Interviewer: The target is a DUF3060 domain-containing protein from Sphingomonas, possibly a single domain of it: MHDFRKLAVMILAPIAASWALPAQAQTEFSGAGENSEIDCNGGTVQVEGASNTLTIRGACTGLNLTGAGNRIVIDLATKSTIQVEGADNQIRWRAPGEARPRISMTGAGNRIMREK

The starting nanobody, numbered sequentially along its chain, is: QVQLVESGGGVVQPGRSLRLSCAASGSISSRGVMGWYRQAPGKQRELVASILLRSDKTNYADSVKGRFTISRDNSKNTMYLQMNSLKPEDTAVYYCYALLRLRGSGGYYGWSDYWGQGTQVTVSS

Predicted complex (target, then binder):
């Protein structure tokens, strides 16, 4: 019993000190029925709203859309994500070469398609 | 969980008014979107009015702009659609819609959308 007490306590306090990815710039938009152009400057874009028409450029690493009836055209970086929550949103995306975003969506009637 | 219950639909003559109500049961977050969809037989659903919960910014479809007004009464957890100068082409089932941020029992935030059952509006000429 003497030595086993110490082994039971030796569960590592994990400090994987690998610095996580640097904080990325985030652009936020909130609107209703607006037409806007947005430069994400290589970062992510958070969009909240309804019935907006947005053109988003700057080789974005992510789009987070929460809303209804939005229409978005977005230029994506080589590694990117698109997340959509809501209804009847339409997203057309472009990316370099054969790159494709990782896509997650919930709700009804959302459409995410590559723009030719 | 949130439930949405519409009321106020009916049959009216052209040029008359109706007021739709959407009562929400449960907590409404300070973030999200609420609005009114309509769907006529054989047509795609259309978002005719919307309101942002954080800012109260509103938007209307061109077909109803100037005739319909969306509003909220937060003390009653109720959203309204005032429909004036009704036309036969406004005939549809009207659905209350809400996209809300919810907190689960484990503290996780997620987004969920909710739909009412629909209320019929008929404008007969």
């Amino acid at each position: 019993m003497h030595d086993f007490r110490k082994l039971a306590v030796m569960i590592l306090a994990p400090i994987a000190a690998s610095w996580a990815l640097p904080a990325q710039a985030q652009t936020e938009f909130s609107g209703a029925g607006e037409n806007s152009e947005i430069d994400c400057n290589g970062g992510t874009v958070q969009v909240e709203g309804a019935s907006n028409t947005l053109t988003i450029r700057g080789a974005c690493t992510g789009l987070n859309l929460t809303g209804a009836g939005n229409r978005i055209v977005i230029d994506l970086a080589t590694k990117s994500t698109i997340q959509v929550e809501g209804a009847d949103n339409q997203i057309r995306w472009r990316a370099p070469g054969e790159a494709r975003p990782r896509i997650s969506m919930t709700g009804a009637g959302n459409r995410i398609m590559r723009e030719k | 969980q949130v439930q949405l219950v519409e009321s106020g639909g009916g049959v009216v003559q052209p040029g008359r008014s109706l007021r739709l109500s959407c009562a929400a049961s449960g907590s409404i977050s300070s973030r999200g979107v609420m609005g009114w969809y309509r769907q006529a037989p054989g047509k795609q659903r259309e978002l005719v009015a919307s309101i942002l919960l954080r800012s109260d910014k509103t938007n209307y479809a061109d077909s109803v702009k100037g005739r319909f007004t969306i509003s909220r009464d937060n003390s009653k957890n109720t959203m309204y659609l005032q429909m004036n100068s009704l036309k036969p082409e406004d005939t549809a089932v009207y659905y209350c819609y809400a996209l809300l941020r919810l907190r689960g029992s484990g503290g996780y935030y997620g987004w969920s959308d909710y739909w009412g059952q629909g209320t019929q509006v008929t404008v007969s000429s």

Designer: All structures and changes in binding here are computed, and none is confirmed by measurement.

Interviewer: The first round is L99V, in the binder's CDR3. What does the leucine touch, and how does valine do?

Designer: L99 rests against the target's T66, G67, E85 and G86. The variant scores above the start and becomes the reference. Valine keeps these contacts except G86, and the binder's D113 gains a backbone hydrogen bond to E85, though their negative charges sit close. A shorter side chain probably fits these glycine-rich strands more comfortably.

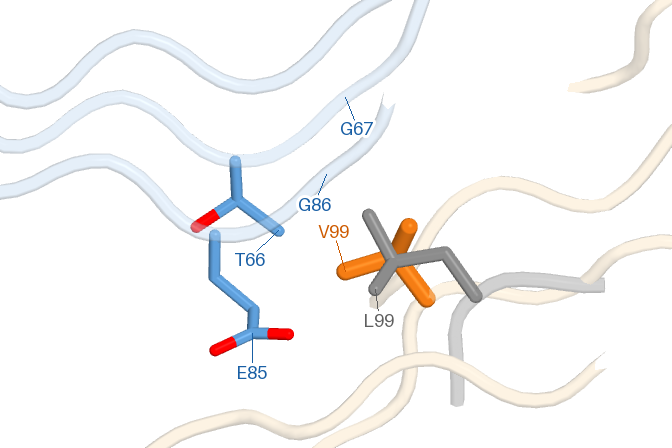
L99V beside target T66, G67, E85 and G86, with the old side chain gray, the new one orange and target residues blue. Throughout, dashed lines are the polar contacts of just the one model drawn; only those that persist from model to model count as bonds in the text.

Interviewer: What about L52I with Y97K?

Designer: L52, in CDR2, covers the target's S30, G31, A32 and G49. Y97, in CDR3, lies against target A87 and hydrogen-bonds to its backbone. Computed binding drops sharply, and no reliable pose emerges. Isoleucine branches nearer the backbone and lysine replaces a ring with a flexible charge, so either could spoil the fit.

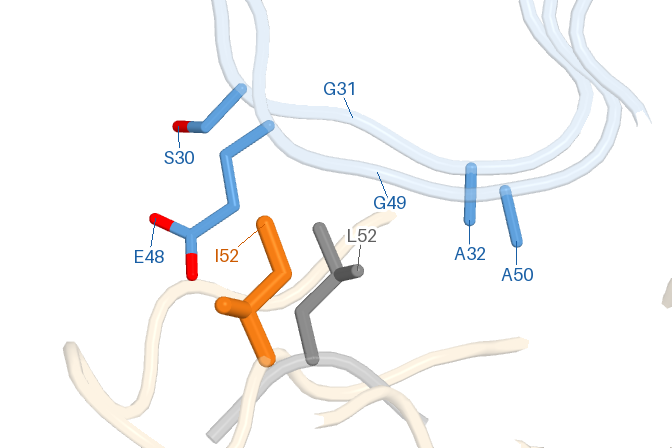
L52I with target S30, G31, A32, E48, G49 and A50.

Interviewer: And R31Q with D113E?

Designer: R31, in CDR1, forms a salt bridge with target E48, while D113 has its hydrogen bond to E85. The pair ranks far lower, with no dependable placement. Losing a positive charge and lengthening an acidic side chain may both be costly on this acidic surface.

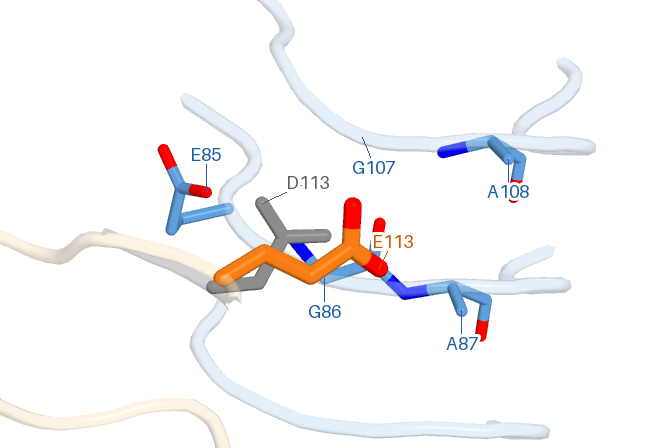
D113E, laid onto the earlier design's pose, near target E85, G86, A87, G107 and A108.

Interviewer: Next come V33W and Y97S.

Designer: V33, in CDR1, sits against target G49, and Y97 against A87. This scores far below the reference, and the pose is uncertain. Tryptophan may crowd the glycine, while serine is probably too short to replace tyrosine.

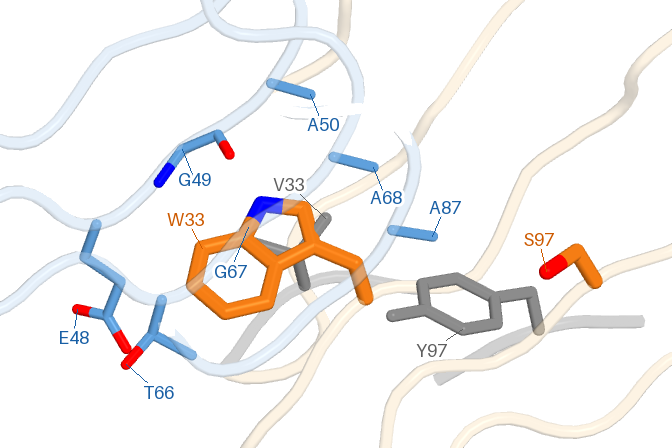
V33W and Y97S with target E48, G49, A50, T66, G67, A68 and A87.

Interviewer: How do V99K and W111D fare?

Designer: Both CDR3 residues touch the target's T66 and E85, and V99 also meets G67. Computed binding falls steeply, leaving no trustworthy pose. Burying charges where nonpolar surfaces met is a plausible cause, and aspartate could also repel E85.

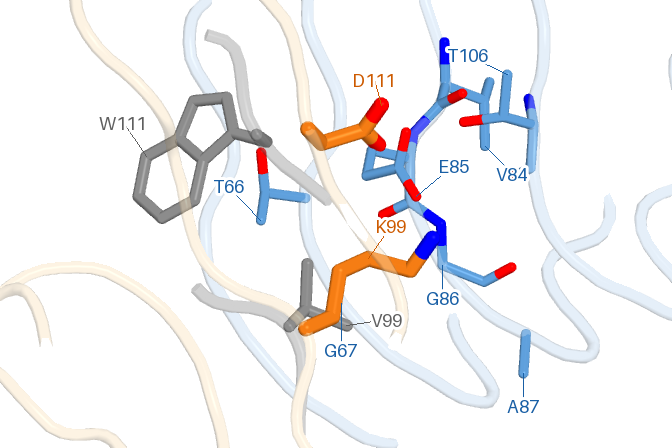
V99K and W111D, laid onto the earlier design's pose, near target T66, G67, V84, E85, G86, A87 and T106.

Interviewer: What happens with K57L and D113I?

Designer: K57, in CDR2, makes a salt bridge to target E34 and a hydrogen bond to the backbone of S30. D113 lies beside E85. The variant ranks much lower and cannot be placed with confidence. Leucine can make neither of lysine's bonds, which may matter, but D113I could contribute too.

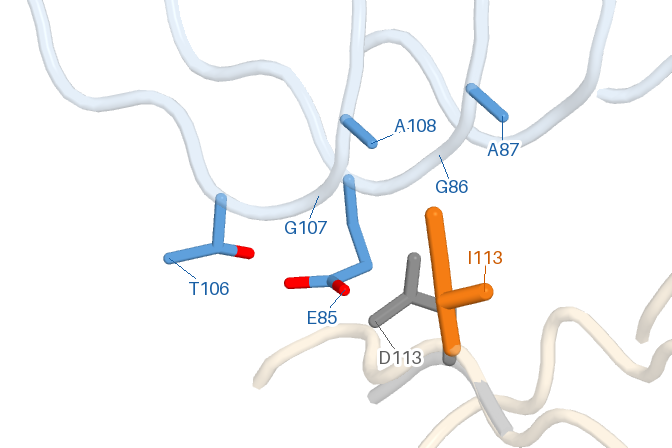
D113I, laid onto the earlier design's pose, near target E85, G86, A87, T106, G107 and A108.

Interviewer: And V33I with V99N?

Designer: These valines face the target's G49 and its T66, G67 and E85, respectively. The design scores well below the reference, without a credible pose. Isoleucine's extra carbon may not fit, or asparagine may be too polar for the patch.

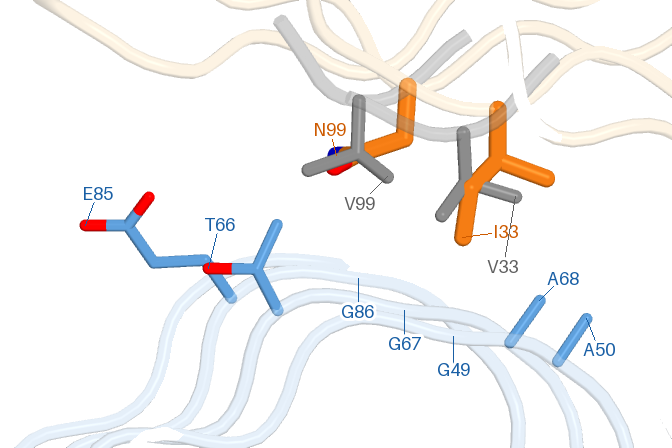
V33I and V99N with target G49, A50, T66, G67, A68, E85 and G86.

Interviewer: What do T58V and S112D do?

Designer: T58, in CDR2, only grazes target A32, and S112, in CDR3, just brushes E85. Computed binding is about unchanged, so the reference stays. V58 remains marginal, and D112 brings a like charge near E85. Perhaps there is enough exposure to water here to soften the repulsion.

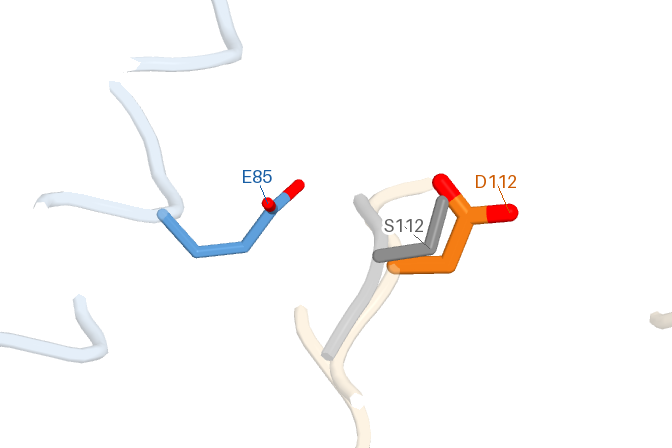
S112D beside target E85.

Interviewer: Then L52F with V99S?

Designer: L52 spans the target's S30 to A32 and G49, and V99 covers T66, G67 and E85. The result ranks far lower, with the pose unresolved. Phenylalanine could be too bulky, or serine too small and polar.

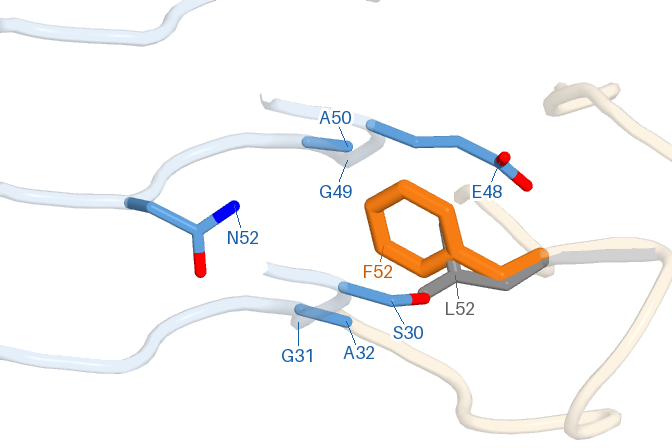
L52F, laid onto the earlier design's pose, near target S30, G31, A32, E48, G49, A50 and N52.

Interviewer: How about T58R and S112T?

Designer: Both old residues are at the fringe, near target A32 and E85. The variant scores about level with the reference and is not kept. The new residues make equally faint contact, suggesting that little depends on these side chains.

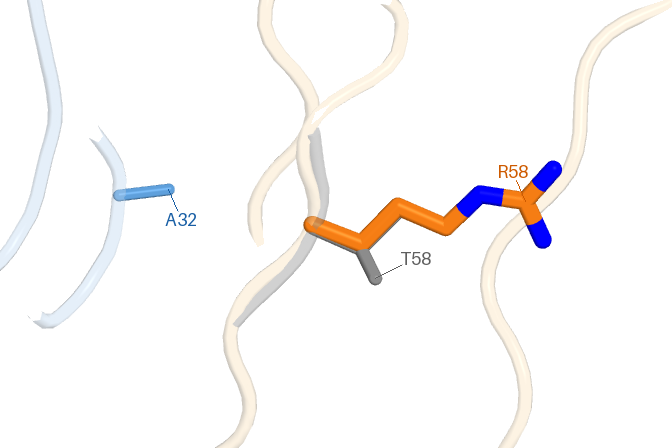
T58R beside target A32.

Interviewer: What of S50P with W111Y?

Designer: S50, in CDR2, hardly reaches target A50, while W111 leans on T66 and E85. Computed binding goes up, and both changes enter the reference. Proline now nestles against A50. Tyrosine keeps tryptophan's contacts and adds a hydrogen bond to E48, while D113 loses its bond to E85. Closer nonpolar packing or the new bond could explain the gain, but neither change is tested alone.

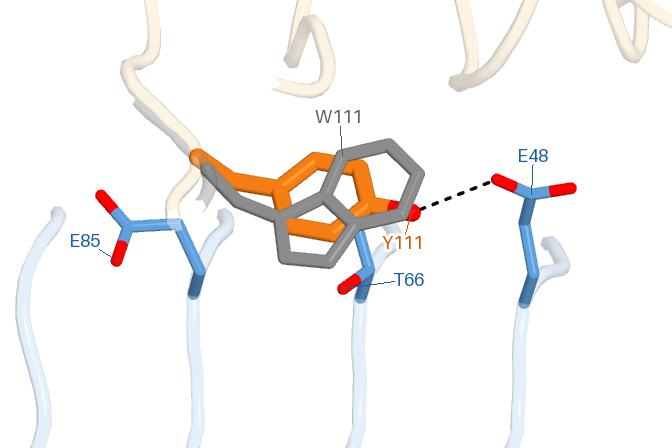
W111Y with target E48, T66 and E85.

Interviewer: And T58A with N59L?

Designer: T58 skims target A32, and its CDR2 neighbour N59 lies on A32 and G33. This ranks lower. A58 has no lasting contact, and leucine keeps asparagine's partners. The binder's L52 and K57 pick up contact with A32, but K57 loses its hydrogen bond to S30. Since position 58 tolerates valine and arginine, N59L is the likelier cause, perhaps by shifting the loop.

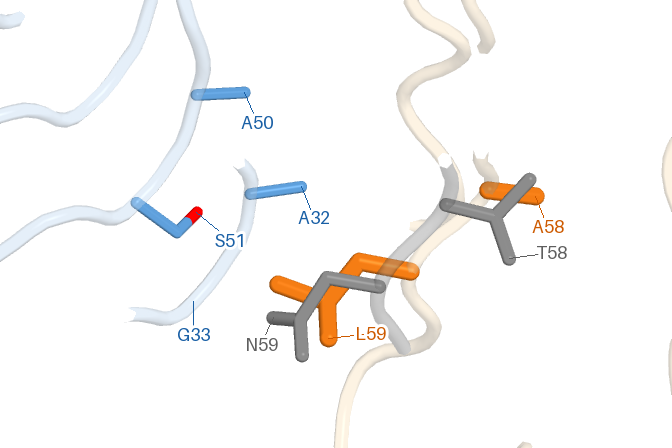
N59L and T58A with target A32, G33, A50 and S51.

Interviewer: What does Y108S do by itself?

Designer: The binder's Y108, in CDR3, has no consistent contact with the target. Computed binding holds about steady, and the change is left out. Serine makes no lasting contact either. Y111's hydrogen bond to E48 disappears, so that bond seems dispensable.

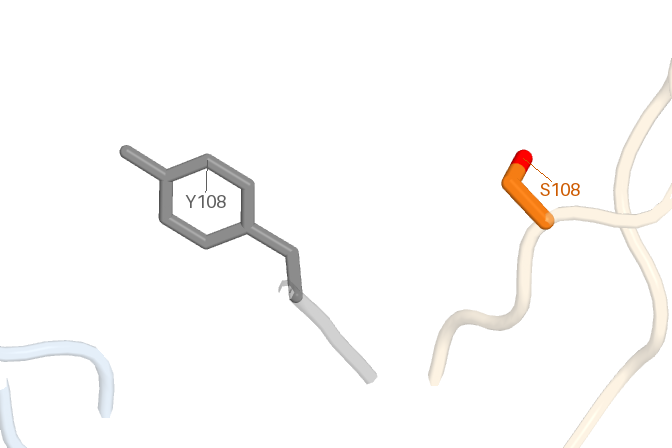
Y108S, with the old binder laid onto the new pose and no target residue close enough to draw.

Interviewer: And Y108R with Y111R?

Designer: Y108 stays off the target, whereas Y111 bonds to E48 and touches T66 and E85. The pair ranks about the same, so the reference stands. Neither arginine holds a contact, but the binder's R101 now hydrogen-bonds to target Q46, and S112 meets E85 and bonds to T106. The loop may rearrange enough to compensate.

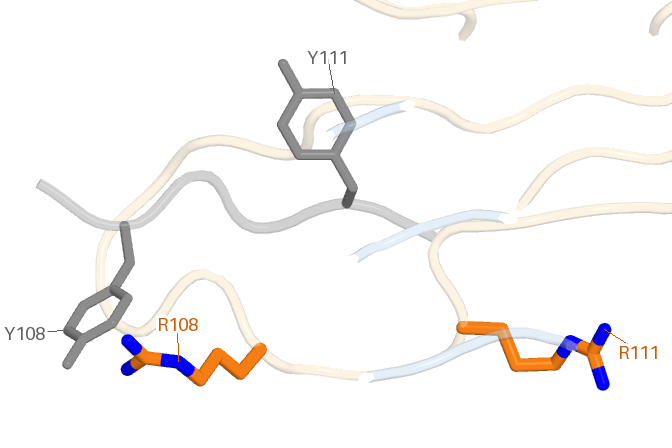
Y111R and Y108R, with the old binder laid onto the new pose and no target residue close enough to draw.

Interviewer: What about V33G with T58S?

Designer: In this reference V33 contacts target G49 and G67, and T58 grazes A32. The variant scores far below it. Glycine loses valine's contacts, while serine stays peripheral. V99 comes away from T66 and G67, and Y111 loses its E48 bond, although L52 and K57 gain contacts. Given the tolerance at 58, removing valine probably undermines the central packing.

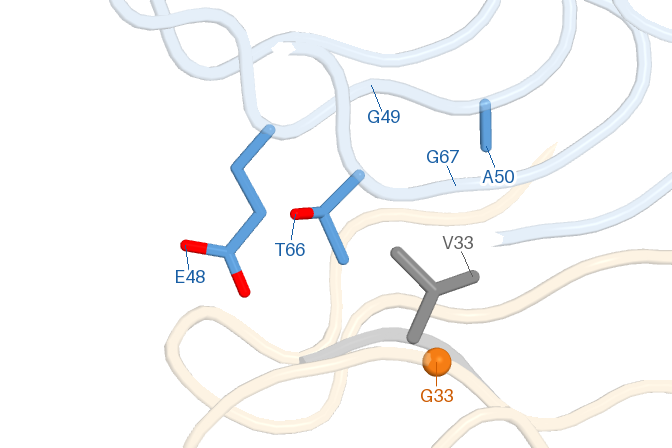
V33G with target E48, G49, A50, T66 and G67.

Interviewer: Which design is best overall?

Designer: The one carrying L99V, S50P and W111Y. It ranks far higher than the start, with a confidently predicted interface: QVQLVESGGGVVQPGRSLRLSCAASGSISSRGVMGWYRQAPGKQRELVAPILLRSDKTNYADSVKGRFTISRDNSKNTMYLQMNSLKPEDTAVYYCYAVLRLRGSGGYYGYSDYWGQGTQVTVSS

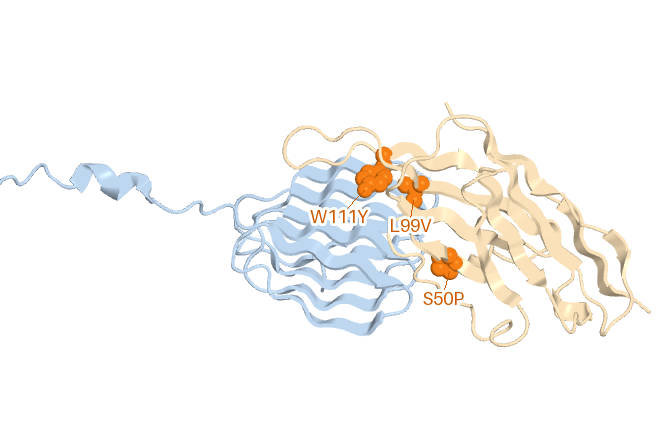
The final complex, target pale blue and binder pale orange, with side chains that differ from the start as orange spheres.

Interviewer: What does this target want from a binder?

Designer: The predictions favor compact nonpolar side chains against its glycine- and alanine-rich strands: the binder's V33 on G49 and G67, P50 on A50, L52 on G31 and G49, and V99 on T66, G67 and E85. They also favor keeping Y97 at A87, K57 at E34 and S30, and N59 at A32 and G33. Tyrosine suits 111, though it is replaceable, while 58, 108 and 112 look permissive.

The model also has the binder's G32 backbone bonding to E48, framework Y37 and R45 holding D88, and L47 on A68, none of them tested by a change.

The things to avoid appear to be resizing V33, reshaping L52, putting polar or charged residues at 99, and removing Y97 or the positive charges at 31 and 57. Replacing D113 also accompanies large losses. These warnings all come from paired changes, so the blame on any single residue remains an inference.